# Reviewing a minibinder against PTS sugar transporter subunit IIB

The target is subunit IIB of a PTS sugar transporter from the Terrabacteria group, possibly a single domain of the full protein.

Target sequence: MPVKTIMLVCNAGMSTSMLVNKMNQVVEKENKEYTIFAVSSSRVQEEIASKNIDLILLGPQIRYMEDSIKSQVGDVPVHVIDMLDYGTMNAAHVLQTVEDYIMKDDTNE

Starting binder, 82 residues: SRVERTLRDMRRLKDELMRRYGDDPEAKVAIEEFGDFSIWRLELAVALGSEELIEDAIEGYLKYKDIHIRKVREIYRRSLAQ

Co-folded model of the target and the binder:
Amino acid sequence: MPVKTIMLVCNAGMSTSMLVNKMNQVVEKENKEYTIFAVSSSRVQEEIASKNIDLILLGPQIRYMEDSIKSQVGDVPVHVIDMLDYGTMNAAHVLQTVEDYIMKDDTNE
Amino acid sequence: SRVERTLRDMRRLKDELMRRYGDDPEAKVAIEEFGDFSIWRLELAVALGSEELIEDAIEGYLKYKDIHIRKVREIYRRSLAQ
């Protein structure tokens, strides 16, 4: 089974690491196959060049960088995390959104 | 209240770290991000009226507080070595 790799992007902060930790707890509890990690926006090109990234999530604080990041990553989908989900650390809902996005791309519909 | 005491602690920590390390641009960004996020998260939980979210916001802040301090110090230490 292919493992999907999800990269969260932030401005060198702790908040995405906190969210990644909670998302990984959901992944582990539900036995899902995702690799989830966070990087600063300055490292996006380096990571894209060295890894096969399936989806990029932007923290809402860096939404203003959405177009710049899209220009760096080619065809990799970029999604801004919902502000309410982020502020409540609703990792399960963030992950459900990821799954909906990935499953939509994987179907013929 | 516990919310008020925690908000005061969040602001105090942010101010103290900014005083000590805020002349380094990378450290300043990290201090602002965690401090502002922590305050916003707790204030949002209060606005939503959810005791569960309030407890989660306070516990999250307390759990990551020491890790945050260490990361800010590490950022600052690396900037002095460059």

The site includes the target's Asn11 to Gly13 loop, the helical stretch from Met14 onward, and a patch from Met83 to Met89. The binder meets it with its second and third helices. All structures and binding outcomes here come from prediction, not measurement. Each trial edits the template, meaning the best binder so far, and is compared with it.

## Aspartate 56 to histidine, glycine 60 to isoleucine

This pair is a large predicted regression from the template. On helix 3, Asp56 forms a salt bridge with target Lys22, and Gly60 grazes target Met18. The variant has no reliable pose. Lost charge or added bulk could be responsible, and neither edit is kept.

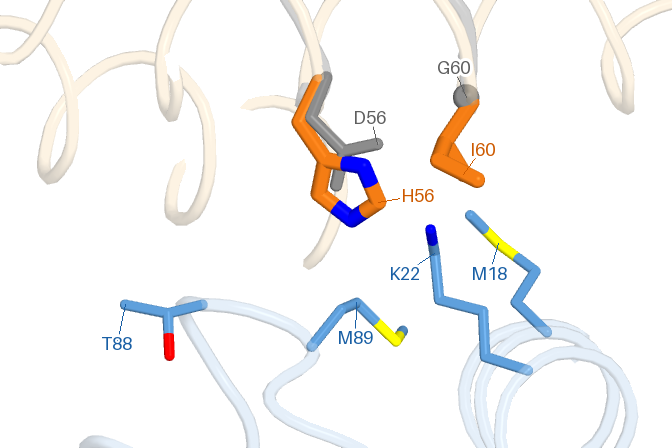
Aspartate 56 to histidine and glycine 60 to isoleucine, overlaid on the template pose, with old side chains gray, new ones orange, and target residues including Met18 and Lys22 blue. These views use one predicted model apiece and draw its polar contacts as dashes; the text follows the consensus of the predictions, so the two can differ.

## Arginine 41 to histidine, isoleucine 67 to lysine

Bearing these substitutions, the binder is predicted to bind more strongly. On helix 2, Arg41 packs against target Met89 but sits near the like charge of target Lys22. His41 keeps Met89, adds target Thr88 and hydrogen-bonds to the target's Gly87 backbone. On helix 3, Lys67 only brushes target Met14, where Ile67 rests against it.

Binder Ala30 and Phe34 gain contacts with target Ala12 and Met18 respectively, while the Asp56 salt bridge disappears. Trading repulsion for a hydrogen bond plausibly helps, but neither edit is tested alone. Both enter the template.

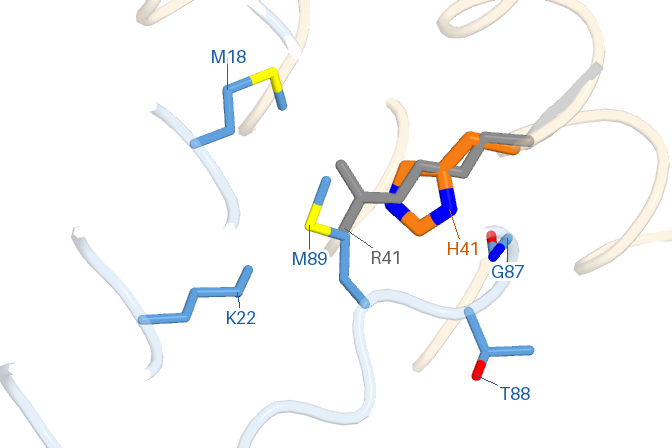
Arginine 41 to histidine, with target Lys22, Gly87, Thr88 and Met89.

## Tyrosine 64 to glutamate

With this edit, the binder likely ranks far below the template. Tyr64, on helix 3, covers target Met14 and Met18, and the variant cannot be placed with confidence. A carboxylate is probably a poor substitute for a ring against two nonpolar side chains. Tyr64 stays.

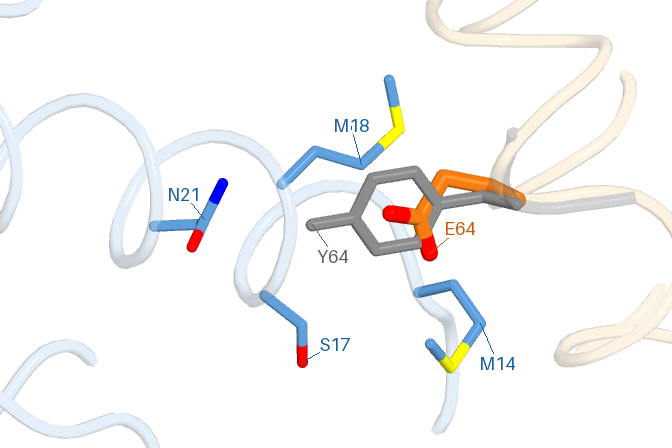
Glutamate replacing tyrosine 64, overlaid on the template pose near target Met14 and Met18.

## Glutamate 33 to asparagine

Against the template, this edit likely loses heavily on binding. Glu33, on helix 2, hydrogen-bonds to the target's Ser15 side chain and the backbone of Met14 and Ser15. Asparagine yields no dependable pose. The first turn of a helix often welcomes an anion, so losing the charge may be the cause. Glu33 stays.

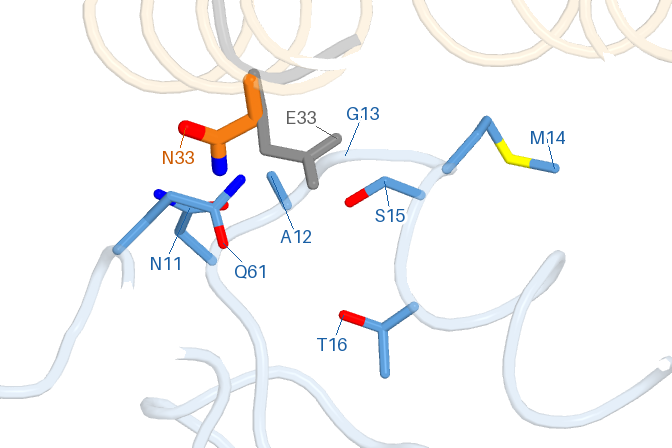
Asparagine replacing glutamate 33, overlaid on the template pose near target Gly13, Met14 and Ser15.

## Tyrosine 64 to tryptophan

The tryptophan variant wins on predicted affinity. Trp64 keeps tyrosine's contacts with target Met14 and Met18 and extends to Ser17 and Asn21 on the same helix. The salt bridge from binder Asp56 to target Lys22 also returns. Taken with the glutamate result, this suggests that the surface rewards broad aromatic coverage. Trp64 joins the template.

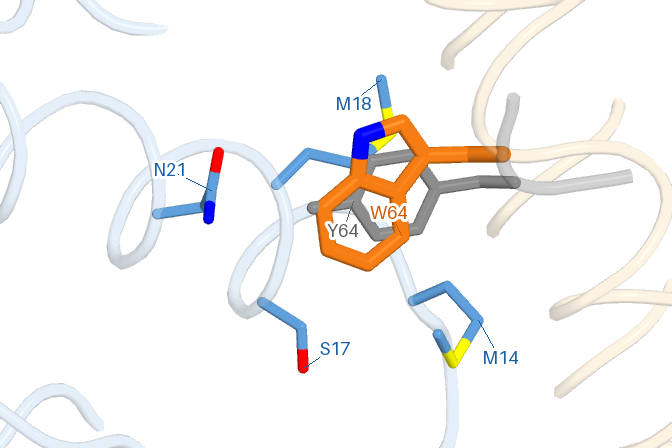
Tyrosine 64 to tryptophan, with target Met14, Ser17, Met18 and Asn21.

## Phenylalanine 37 to tyrosine

With Tyr37 installed, the design is expected to be a far inferior binder. Phe37, on helix 2, spans both parts of the site, touching target Ser15, Met18, Tyr86 and Met89. Tyrosine adds a hydrogen bond to the Tyr86 backbone but loses Met18. The binder's His41 hydrogen bond and Asp56 salt bridge also go. Accommodating the hydroxyl seems to cost more than its new bond repays, so Phe37 stays.

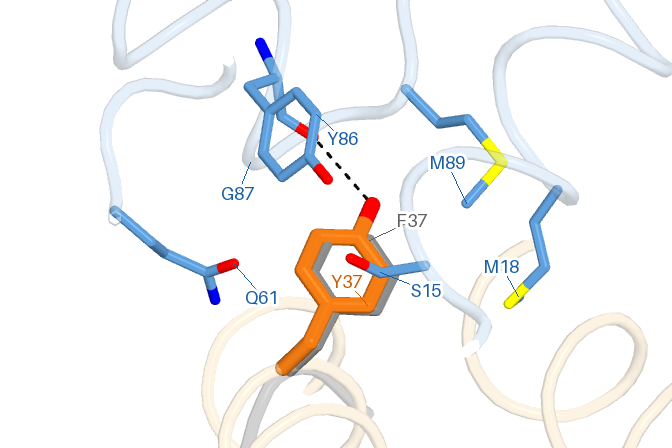
Phenylalanine 37 to tyrosine, with target Ser15, Met18, Tyr86 and Met89.

## Phenylalanine 34 to methionine

This edit is a steep regression in modelled binding. Phe34, on helix 2, lies against target Met18, and the methionine variant has no trustworthy pose. Both side chains are nonpolar, so the ring's shape and rigidity may be what matters. Phe34 stays.

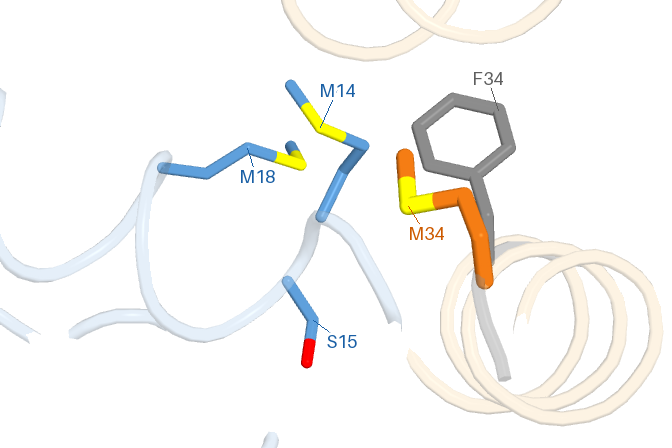
Methionine replacing phenylalanine 34, overlaid on the template pose near target Met14, Ser15 and Met18.

## Glutamate 33 to lysine, phenylalanine 37 to tyrosine

Bearing both substitutions, the binder is predicted to bind much less strongly. No clear pose emerges. Lysine cannot accept the hydrogen bonds that Glu33 appears to take from target Met14 and Ser15. However, Tyr37 is already damaging alone, so the cost of reversing the charge cannot be separated out. Both edits are dropped.

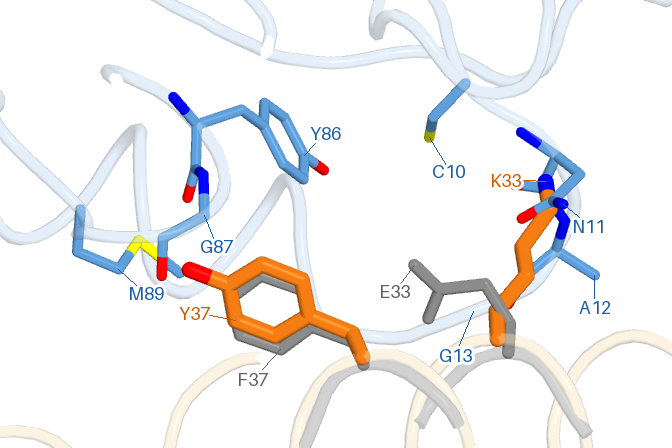
Glutamate 33 to lysine and phenylalanine 37 to tyrosine, overlaid on the template pose near target Asn11, Gly13, Tyr86 and Met89.

## Histidine 41 to tyrosine, leucine 44 to isoleucine

With these edits, the binder likely ranks far below the template. His41 bonds to the target's Gly87 backbone, and Leu44, a turn further along helix 2, sits against target Leu84, Gly87 and Thr88. The variant's placement is uncertain. Tyrosine may be too long for that bond, or isoleucine's branch may fit poorly. Neither is kept.

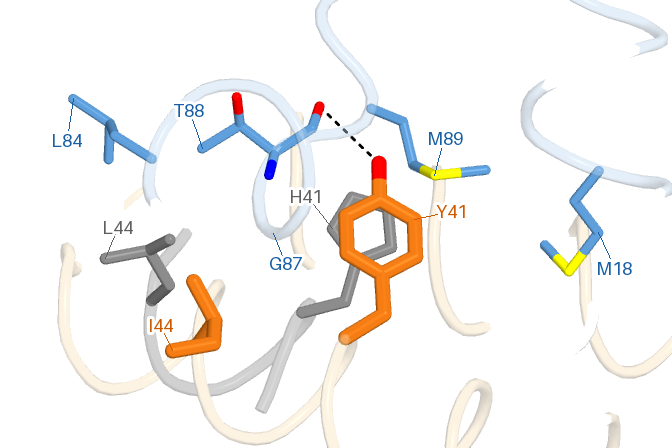
Histidine 41 to tyrosine and leucine 44 to isoleucine, with target Leu84, Gly87, Thr88 and Met89.

## Glutamate 26 to tyrosine, leucine 44 to tyrosine

Against the template, this pair likely loses by a wide margin on binding. Glu26, early in helix 2, only skims target Ala12, whereas Leu44 is seated on the target's Leu84 patch. No reliable pose results. Crowding at position 44 is plausible, though the other edit may contribute. The template is unchanged.

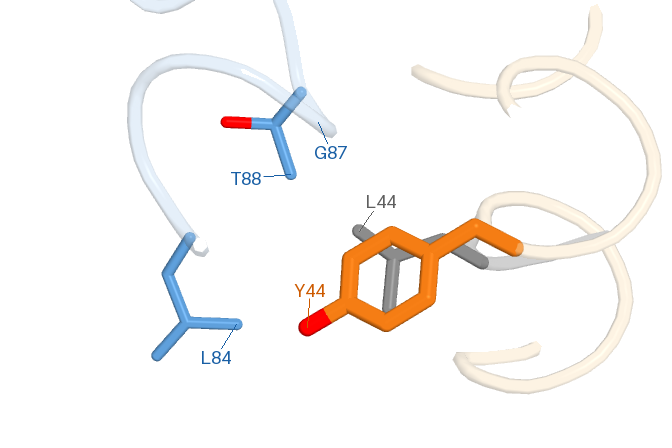
Leucine 44 to tyrosine, with target Leu84, Gly87 and Thr88.

## Glutamate 33 to glutamine

The glutamine variant loses heavily on predicted affinity. It cannot be placed confidently, although glutamine closely matches the size of Glu33 and can still form hydrogen bonds. This strengthens the inference that the target backbone at Met14 and Ser15 favors a negative charge. Glu33 stays.

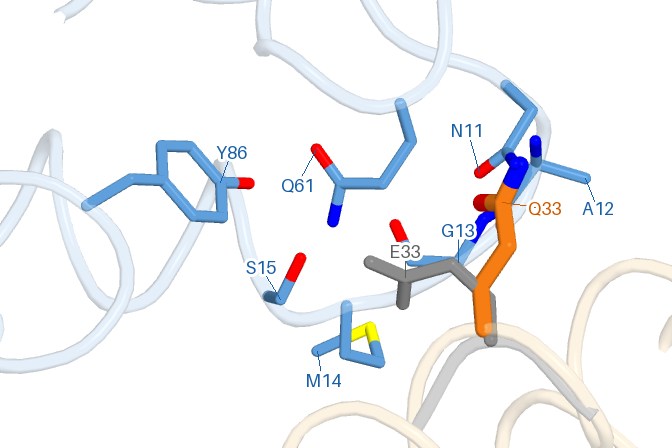
Glutamine replacing glutamate 33, overlaid on the template pose near target Gly13, Met14 and Ser15.

## Valine 29 to arginine

With Arg29 installed, the design is expected to be a much poorer binder. Val29, on helix 2, makes only glancing contact with target Asn11 and Ala12, and the variant has no dependable pose. Such light contacts do not explain the loss, though a large cation might disturb the neighboring carboxylate site. Val29 stays.

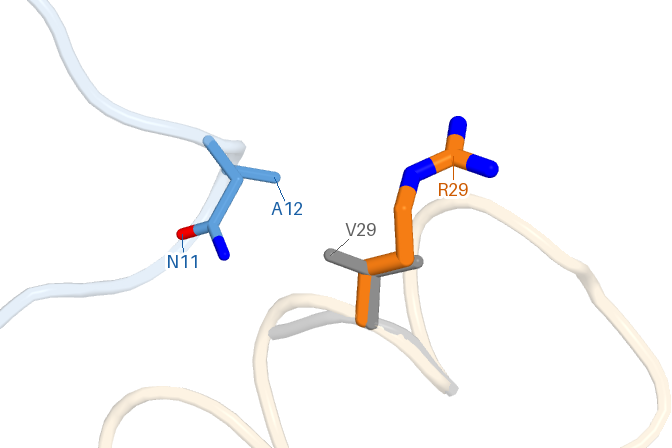
Arginine replacing valine 29, overlaid on the template pose near target Asn11 and Ala12.

## Leucine 44 to glycine, lysine 71 to aspartate

This pair is a large regression in computed binding. Leu44 covers target Leu84, Gly87 and Thr88, while Lys71, on helix 3, leans on target Met14. The variant has no convincing pose. Both edits remove nonpolar surface, and glycine may also loosen the helix, so either could be responsible. Neither is kept.

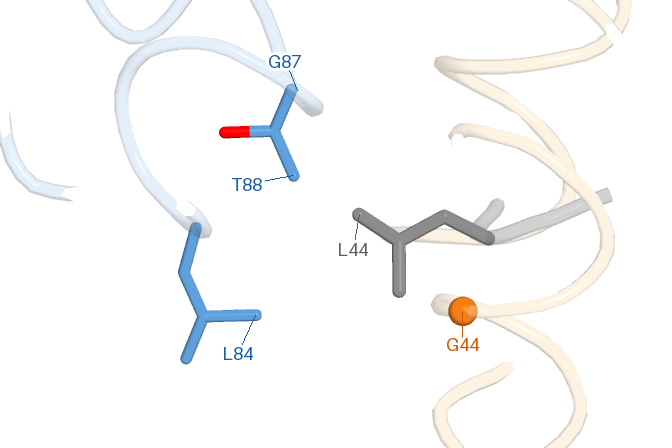
Leucine 44 to glycine, with target Leu84, Gly87 and Thr88.

## Phenylalanine 37 to tryptophan, leucine 53 to methionine

Bearing these substitutions, the binder is predicted to bind far more weakly. Phe37 sits among target Ser15, Met18, Tyr86 and Met89, and Leu53, on helix 3, touches target Thr88. The new pose is unresolved. A pocket too tight for larger rings would also fit the Tyr37 result, but binder Met53 is not tested separately. Both edits are dropped.

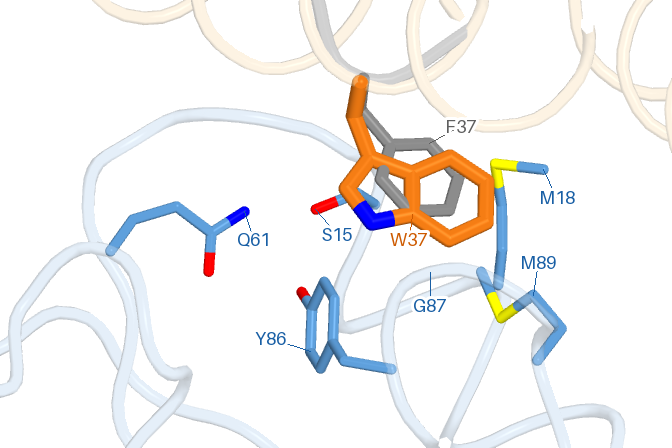
Tryptophan replacing phenylalanine 37, overlaid on the template pose near target Ser15, Met18, Tyr86 and Met89.

## Glutamate 33 to aspartate

With this edit, the binder likely ranks above the template. Asp33 keeps glutamate's hydrogen bonds to target Ser15 and the backbone of Met14 and Ser15, and adds bonds to target Asn11 and Gln61. Binder Glu26 settles against target Ala12, Lys67 against target Met14, and Lys71 bonds to the Ala12 backbone. The Asp56 salt bridge is lost.

A shorter carboxylate appears to let the binder seat more closely. Asparagine has similar length and fares much worse, so charge seems necessary too. Asp33 joins the template.

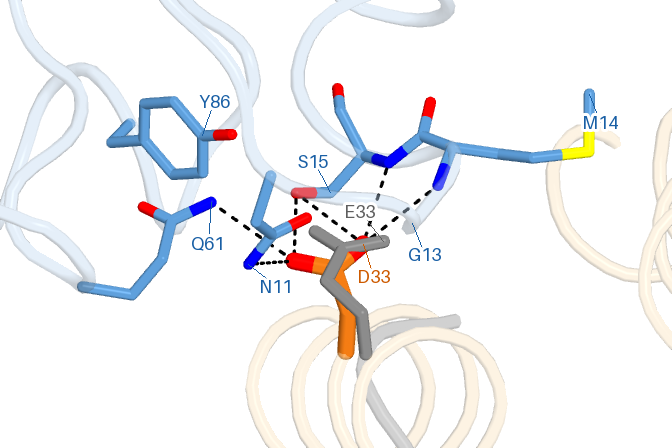
Glutamate 33 to aspartate, with target Asn11, Gly13, Met14, Ser15 and Gln61.

## Lysine 67 to proline

Against the template, this edit likely about ties on binding. Lys67 rests on target Met14, and proline scarcely reaches it. That contact seems to contribute little, although proline generally risks kinking a helix. Lys67 stays.

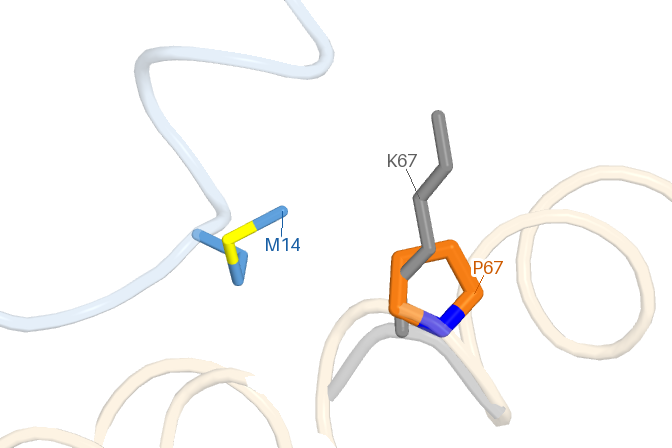
Lysine 67 to proline, with target Met14.

## Leucine 44 to histidine, tryptophan 64 to aspartate

This variant loses heavily on predicted affinity. Leu44 covers the target's Leu84 patch, and Trp64 covers target Met14, Met18 and Asn21. With both made more polar, no reliable pose remains. The result echoes glutamate at position 64, but neither edit is isolated, and neither is kept.

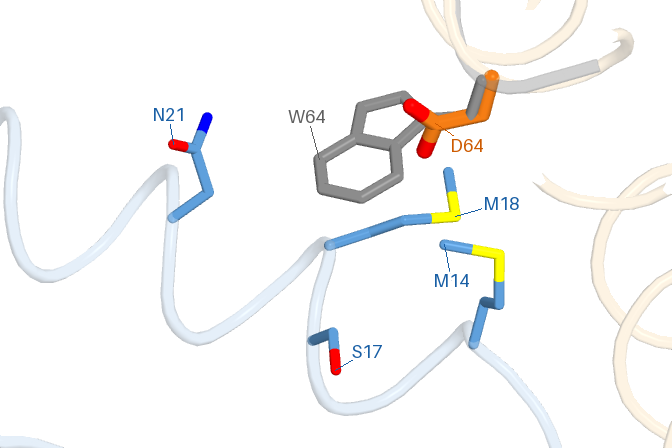
Aspartate replacing tryptophan 64, overlaid on the template pose near target Met14, Ser17, Met18 and Asn21.

## The resulting design

The best design carries glutamate 33 to aspartate, arginine 41 to histidine, tyrosine 64 to tryptophan and isoleucine 67 to lysine. It is predicted to bind far better than the starting binder, with a confidently modelled interface.

Final sequence: SRVERTLRDMRRLKDELMRRYGDDPEAKVAIEDFGDFSIWHLELAVALGSEELIEDAIEGYLKWKDKHIRKVREIYRRSLAQ

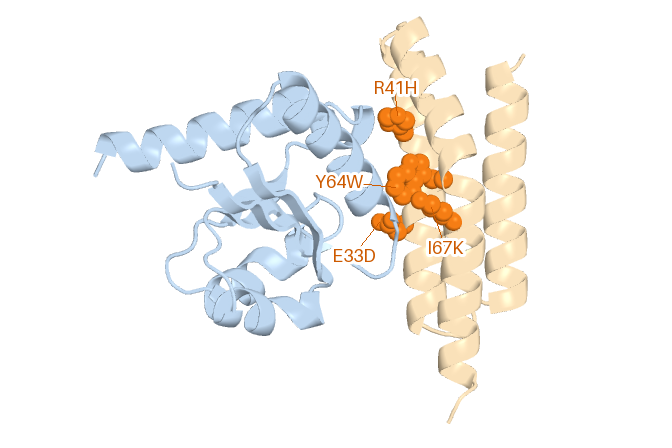
The whole final complex, with the target pale blue, the binder pale orange, and side chains that differ from the start as orange spheres.

## What this target wants from a binder

The predictions favor a carboxylate at binder position 33, preferably aspartate, nestled among target Asn11, Met14, Ser15 and Gln61. They also favor aromatic packing around the target's methionines: tryptophan at binder position 64 across Met14 and Met18, and phenylalanine at 34 and 37, with the latter reaching Tyr86 and Met89.

Against the target's Met83 to Met89 patch, the best model uses binder Trp40, His41, Leu44 and Leu53. The evidence here is weaker, because Trp40 is never edited and the others change only in pairs. Binder position 67 appears tolerant, and the salt bridge to target Lys22 seems dispensable, since two predicted improvements lose it.

The predictions argue against neutral amides at binder position 33, acids at 64, methionine at 34, tyrosine and probably tryptophan at 37, and arginine at 29. Every pair that replaces Leu44 also fares much worse, so leucine is the cautious choice there.